# Fitting a minibinder to phosphoribosylglycinamide formyltransferase

This site on phosphoribosylglycinamide formyltransferase from Bacillota poses a problem of mixed chemistry. Its loops expose methionine, isoleucine and valine among lysines, arginines and open backbone groups. A binder has to cover some of this surface while compensating for the water it strips from polar atoms.

Target sequence: MTQAKKRVAIFASGTGSNFQALADDDRLKEVMTISKLVCDKPGAPVVAKAQSRGIDCFVFSPKEYASKAEFEAAILEAIEPVDLIILAGYMRIVSPYLLEHYKGPMINLHPSLLPKYKGVDAIGQAYRAGDSEIGISVHYVNEELDSGQVIAQASLQHPRDESLEDLTQRIHDLEHELLPQVVYQLLTQA

Starting minibinder, 65 residues: MTLDEATNEVMLALYIAFNDDPSLGVDLQSAERLSEDEGQFVVEDESGNLIRVKISLEIVREGRR

Computed backbone of the complex, before any changes:
Amino acid sequence: MTQAKKRVAIFASGTGSNFQALADDDRLKEVMTISKLVCDKPGAPVVAKAQSRGIDCFVFSPKEYASKAEFEAAILEAIEPVDLIILAGYMRIVSPYLLEHYKGPMINLHPSLLPKYKGVDAIGQAYRAGDSEIGISVHYVNEELDSGQVIAQASLQHPRDESLEDLTQRIHDLEHELLPQVVYQLLTQA
Amino acid sequence: MTLDEATNEVMLALYIAFNDDPSLGVDLQSAERLSEDEGQFVVEDESGNLIRVKISLEIVREGRR
Repeated sequence: MTQAKKRVAIFASGTGSNFQALADDDRLKEVMTISKLVCDKPGAPVVAKAQSRGIDCFVFSPKEYASKAEFEAAILEAIEPVDLIILAGYMRIVSPYLLEHYKGPMINLHPSLLPKYKGVDAIGQAYRAGDSEIGISVHYVNEELDSGQVIAQASLQHPRDESLEDLTQRIHDLEHELLPQVVYQLLTQA
Repeated sequence: MTLDEATNEVMLALYIAFNDDPSLGVDLQSAERLSEDEGQFVVEDESGNLIRVKISLEIVREGRR
């Protein structure tokens, strides 16, 4: 094996369960290095998860910048060249500045079967709608692509008597399976 | 448009504003849907206060005749 591992940046804002799933995946460790965790919340648990694994962090507070373009410029400087950006629980909406100045692929995980349930609380939207099939999507984030082309989806059957709390946990477990698989495929089949 | 759909649109609009408008002087911490017609956000101001922004929608006149 003579190829260098791919370099990956992960953006997250919260608990970092998907960050943890990516960082702890044994197959991914063979094909990628997580070069930076980017986090917009200085106290978020994901920061501690990255630090405990020896992964460099860029932590910032959006309100300390004059604009989204300014903190996105700081992000680009901090992450160094990477082969893939993964948005996994990142609360900020990516602006044209970041999309124009980062030339590689950028992907996001959204907890619905896109195009259904865009917006806030996609799991809750599906739950209140009474859907029996609920799932998740991994998609590209790219102004040049219509609506962020979907790469992969996964779903589960939601029985009518299942609580929102249990559904949410099962959806997160499904995320932890799908996202590492998609990342592995992207990094090894290009 | 149902109340659930209207609430989704209002919450999306506020989510974007809290993300994109630095003149609001707050930092978005969370967004939570409470019901088909209620939602909330938690934001942090420059003094470190956590502020709950609640929304509630209701139909005040039906469009049916």

At the start, the binder's first helix sets Y15, I16 and N19 against the target loop running from M91 to I93. Its first strand meets target K41, M91 and R92, and binder D4, D20, D27 and E44 form salt bridges.

All structures and binding effects here come from computation, not measurement. Each variant is made from the current lead, the best design so far, and compared with it.

## N19T

The binder is altered by N19T, and its predicted grip on the target stays about as it was. In the first helix, N19 hydrogen-bonds to the backbone of target M91 and I93 and rests against R92 and I93. Threonine touches only R92, through packing and a backbone hydrogen bond. The asparagine's hydrogen bonds appear replaceable, but the starting design remains the current lead.

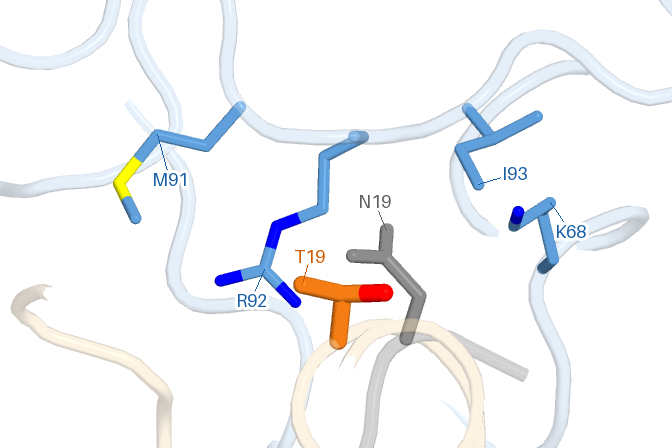
N19T, with the old side chain in gray, the new one in orange, and target K68, M91, R92 and I93 in blue. Only one of the repeated predictions is pictured each time, with dashes for its possible hydrogen bonds; the text follows the consensus of the predictions, so the two can differ.

## D27E

Bottom line on D27E: predicted binding is essentially unaffected. On the first strand, D27 forms salt bridges with target K41 and R92 and touches K63. The longer glutamate gives up those bridges, lying against P62 and K63 and hydrogen-bonding to the K63 backbone. The trade seems even, and it is not adopted.

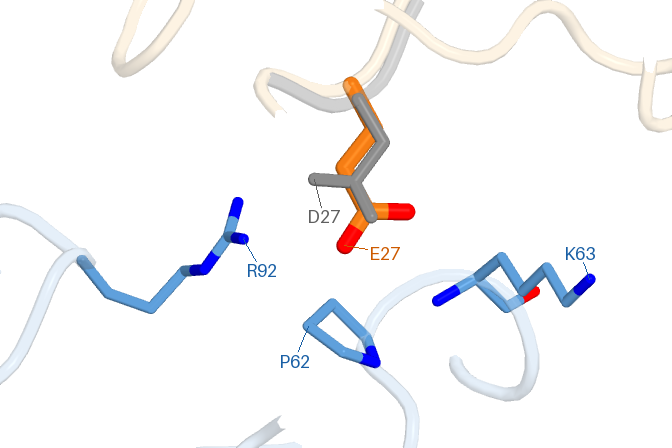
D27E beside target P62, K63 and R92, with the old binder laid onto the new pose.

## D4E

The D4E variant keeps roughly the same predicted affinity. Either acid, early in the first helix, pairs with target R128. Glutamate's extra methylene adds packing against that arginine without evident benefit, so D4 stays.

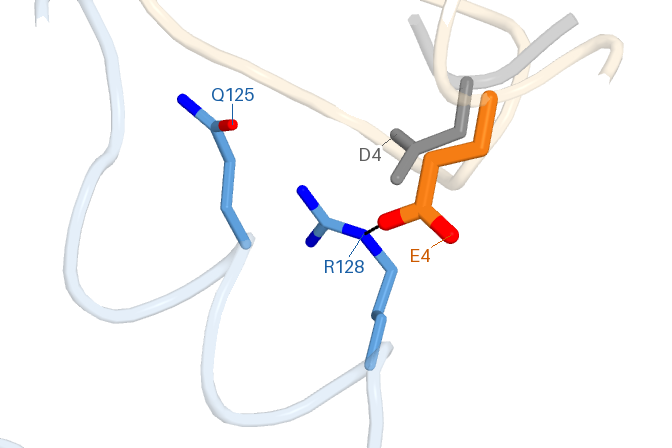
D4E with target Q125 and R128.

## Y15I

The mutation Y15I greatly loosens the binder's modelled grip. From the first helix, Y15 lies against target M91, I93 and V120 and hydrogen-bonds to the M91 backbone. With isoleucine, the binder cannot be placed reliably. Hydrophobicity alone is probably insufficient, since isoleucine lacks tyrosine's reach, flat ring and hydroxyl. Y15 is retained.

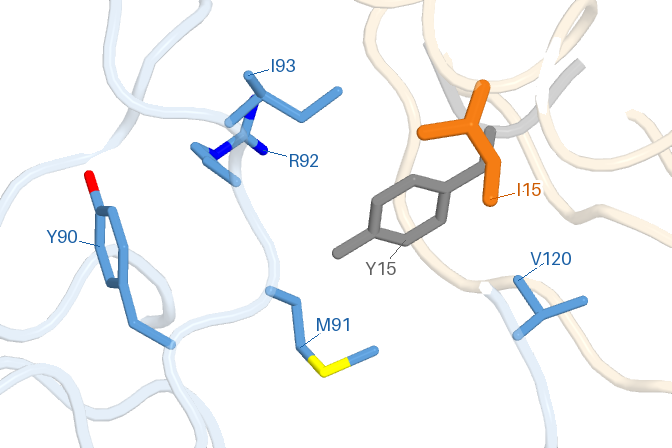
Y15I among target Y90, M91, R92, I93 and V120.

## L28E

For L28E, the prediction is poorer binding. L28, on the first strand, covers target M91 and makes backbone hydrogen bonds with K41 and R92. The variant's bound position is uncertain, but a plausible cost is putting a charge against methionine, even with basic residues nearby. The mutation is dropped.

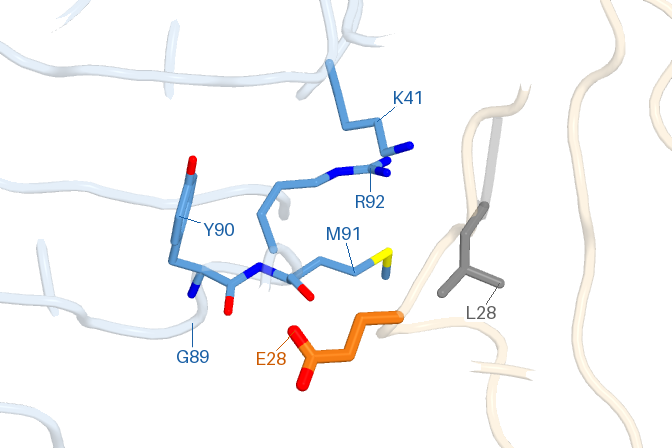
L28E laid onto the earlier design's pose, near target K41, Y90, M91 and R92.

## S35T

The S35T variant holds its computed affinity. Serine and threonine both merely graze target R128 from the first strand, so the added methyl group has little to act on. The current lead is unchanged.

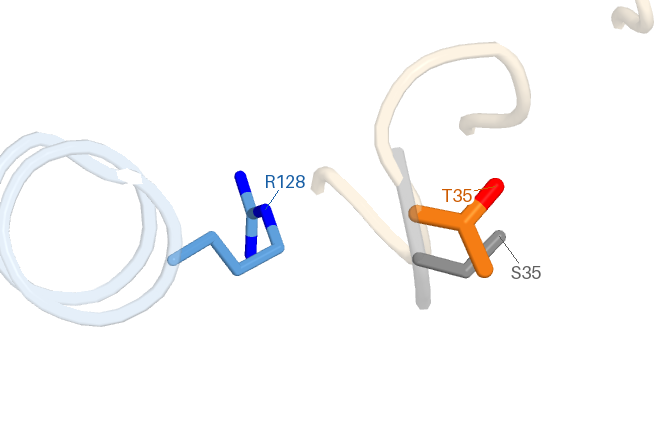
S35T beside target R128.

## Q29R

Altering the binder by Q29R leaves its expected grip much the same. Q29, on the first strand, rests against target K41, and arginine puts a like charge near that lysine. Elsewhere, binder R33 gains a backbone hydrogen bond with target D121. These effects may offset each other, or both may be small. Q29 stays.

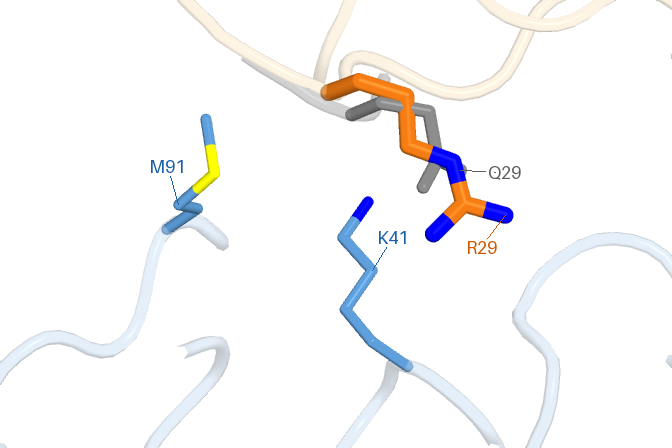
Q29R with target K41 and M91.

## D20Y

Bottom line on D20Y: no real change in modelled binding. D20, in the first helix, forms a salt bridge with target K68, whereas tyrosine finds no lasting partner. The bridge seems to contribute little, as is common when water competes for both charges. The mutation is not kept.

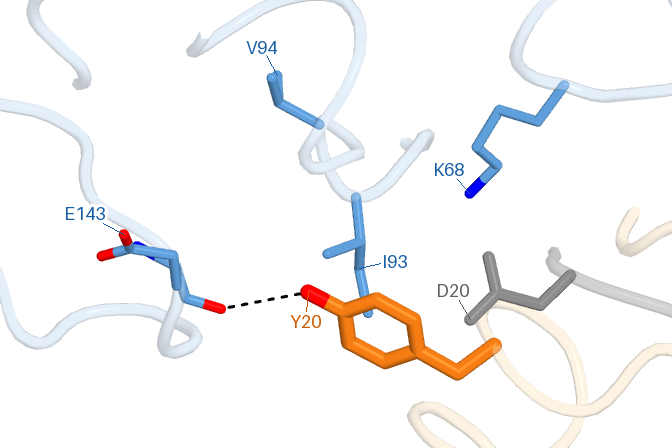
D20Y with target K68, I93, V94 and E143.

## L28Q

The L28Q variant loses predicted affinity. Leucine's nonpolar contact with target M91 is again at stake, and again no dependable bound arrangement emerges. Because glutamine is neutral, charge alone cannot explain both results at this position. The likelier common cause is replacing a hydrophobic side chain with a polar one, and L28 stays.

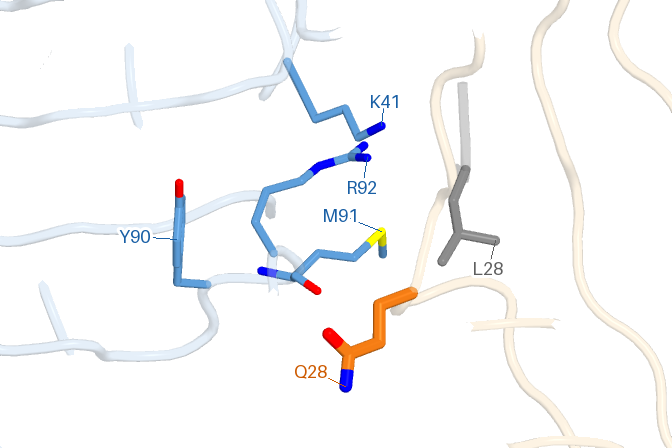
L28Q laid onto the earlier design's pose, near target K41, Y90, M91 and R92.

## Y15V

With Y15V, the binder's computed grip loosens. The complex is too uncertain to read contacts from. Valine is short and branched, so it presumably cannot span target M91, I93 and V120 as tyrosine does, and its side chain offers no hydrogen bond. The variant is set aside.

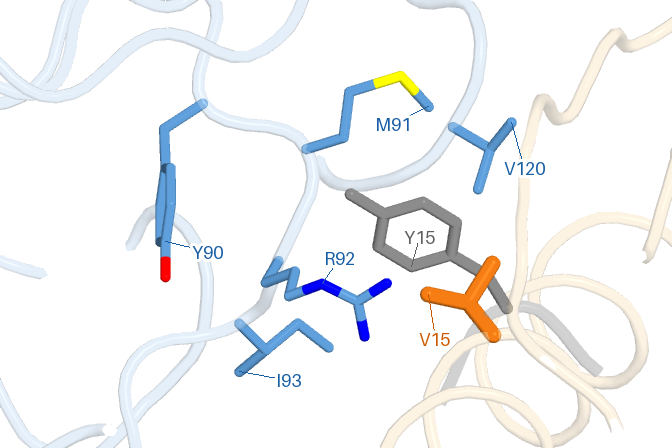
Y15V among target Y90, M91, R92, I93 and V120.

## R33I

For R33I, the prediction is improved binding. On the first strand, R33 lies against target D121 and R128, bringing its positive charge close to that of R128. Isoleucine keeps contact with D121 and adds V120, while binder D27 loses its touch on target K63. Relief of repulsion and a nonpolar partner for V120 may both help, though this mutation cannot separate them. The variant becomes the current lead.

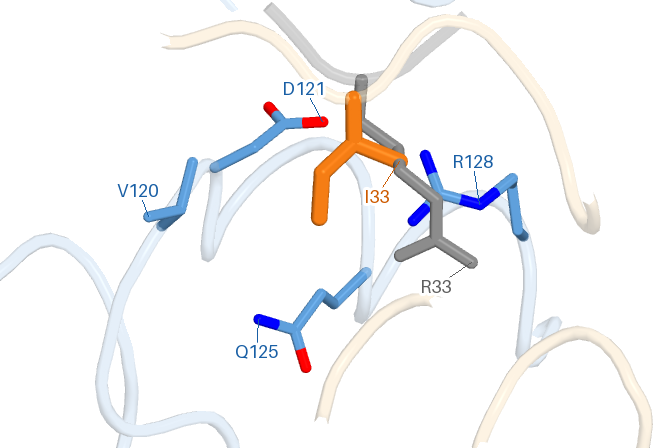
R33I with target V120, D121, Q125 and R128.

## Y15A

The Y15A variant suffers a large loss of predicted affinity. In the current lead, Y15 contacts target I93, V120 and L145 and hydrogen-bonds to the M91 backbone. Alanine removes ring and hydroxyl together, leaving no trustworthy placement of the binder. Tyrosine looks like an anchor and is kept. Size alone does not order the losses here, since valine costs less than either alanine or isoleucine.

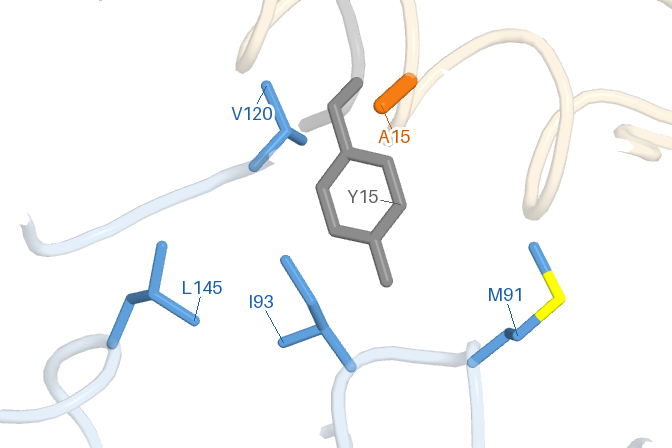
Y15A among target M91, I93, V120 and L145.

## N8Y

The binder is altered by N8Y, and its modelled grip is loosened. N8, in the first helix, hydrogen-bonds to target Q125 and R128. Tyrosine preserves the packing against Q125 but bonds instead to the backbone of target K118.

The effects spread: binder D4 and E44 lose their salt bridges with target R128 and K63, and binder I33 shifts its packing from target D121 to Q125 while gaining a backbone hydrogen bond with D121. The bulky ring may nudge the whole binder into a less favorable seat. N8 is retained.

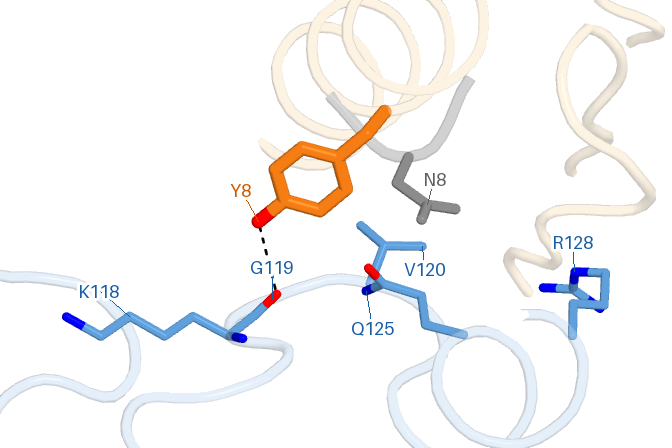
N8Y with target K118, G119, V120, Q125 and R128.

## P22F

Bottom line on P22F: better computed binding. P22 sits in a binder loop and has no consistent contact with the target. Phenylalanine reaches target P62, K63 and S67. A proline ring and the carbon stem of a lysine both offer nonpolar surface, so the gain probably comes from enlarging the interface without sacrificing existing contacts. P22F joins R33I in the current lead.

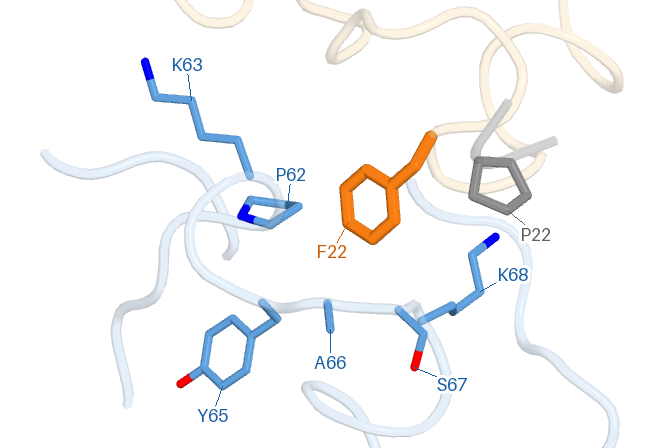
P22F with target P62, K63, Y65, A66, S67 and K68.

## E32D

The E32D variant keeps about the same expected affinity. This first-strand position only brushes target V120 with either acid, so shortening the side chain changes little at the interface. E32 stays.

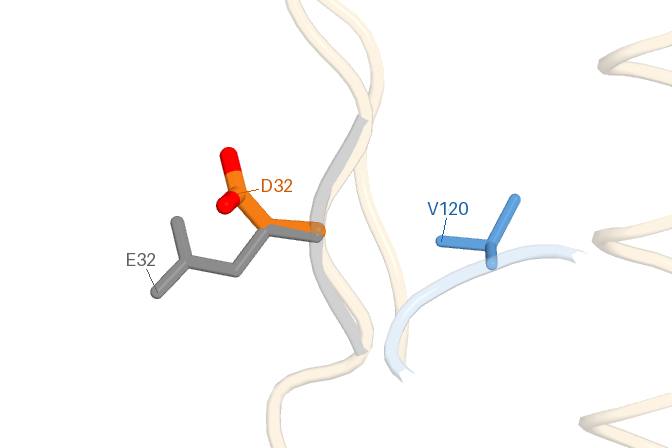
E32D beside target V120.

## S35A

The mutation S35A leaves the predicted grip about as it was. Alanine, like serine, hardly reaches target R128. Farther along the strand, binder D27 gains a salt bridge with target K41 and contact with P62, and binder Q29 settles against K41. These additions bring no clear benefit, and the mutation is not carried forward.

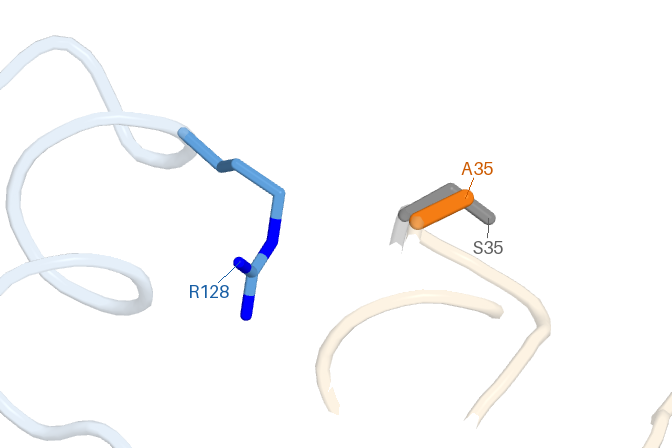
S35A beside target R128.

## D27W

For D27W, the prediction is greatly improved binding. In the current lead, D27 forms a salt bridge with target R92. Tryptophan exchanges it for packing against target P62 and K63. A backbone hydrogen bond with target K41 passes from binder L28 to Q29, and binder Y15 loses contact with target L145.

Glutamate also reaches P62 and K63, without any gain, so simply touching them is not enough. The broad indole ring probably buries more nonpolar surface. Binder F22, absent from the glutamate variant, meets the same patch and may assist. D27W enters the current lead.

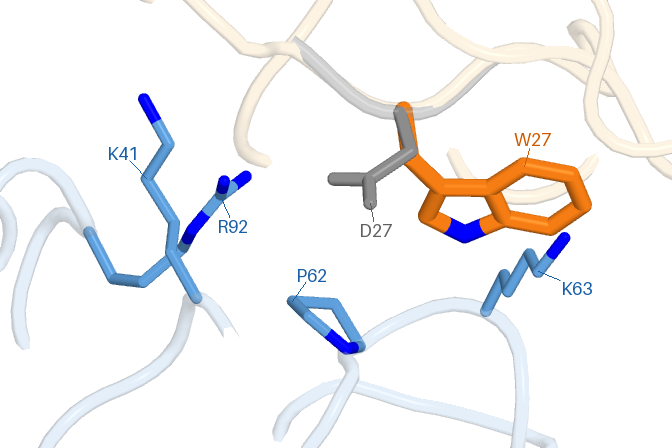
D27W with target K41, P62, K63 and R92.

## E44D

The E44D variant roughly keeps its modelled affinity. From the second strand, either acid lies against target K63 and forms a salt bridge with it. Binder D45 adds a backbone hydrogen bond with that lysine, to no clear advantage. Lysine's flexibility may accommodate both lengths, and E44 stays.

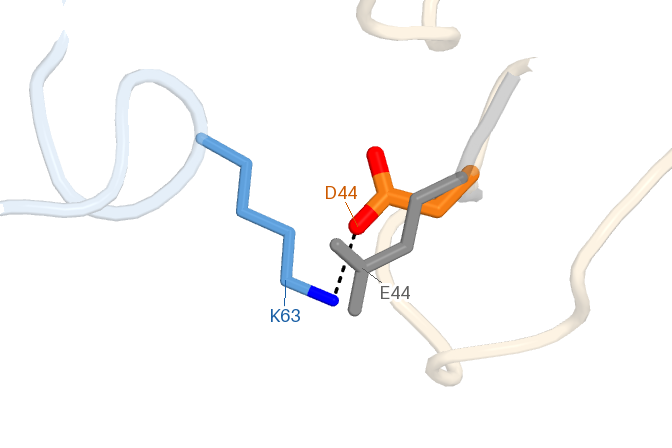
E44D beside target K63.

## The design carrying P22F, D27W and R33I

The best design overall combines P22F, D27W and R33I. It is predicted to bind far better than the starting design, and its interface is modelled with confidence.

Final sequence: MTLDEATNEVMLALYIAFNDDFSLGVWLQSAEILSEDEGQFVVEDESGNLIRVKISLEIVREGRR

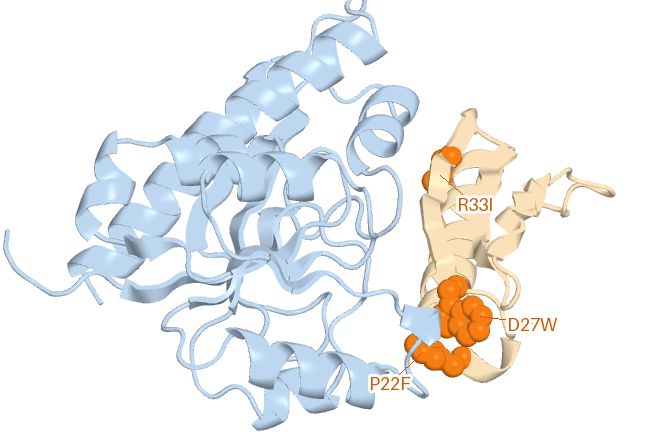
The whole final complex, with the target pale blue, the binder pale orange and the side chains that differ from the start as orange spheres.

## What this target wants from a binder

The predictions favor a nonpolar center supported by well-placed hydrogen bonds. Binder position 15 wants tyrosine, which spans target M91, I93 and V120 and bonds to the M91 backbone, although other aromatics are untested. Position 28 wants a hydrophobic side chain such as leucine against target M91. Isoleucine at 33 extends this center over target V120, and a compact asparagine at 8 suits target Q125 and R128.

They also favor aromatic rings around target P62. In the final model, binder W27 covers target P62 and K63, while binder F22 lies against target P62, Y65 through K68, and F71. Placement matters, since tyrosine brings nothing at binder position 20 and is detrimental at 8.

Salt bridges appear more negotiable. Either acid serves at binder positions 4 and 44, and the bridges from 20 and 27 can be given up without a predicted penalty. The predictions argue against smaller aliphatic residues at binder position 15, polar ones at 28, a bulky ring at 8, and a positive charge at 33 beside target R128.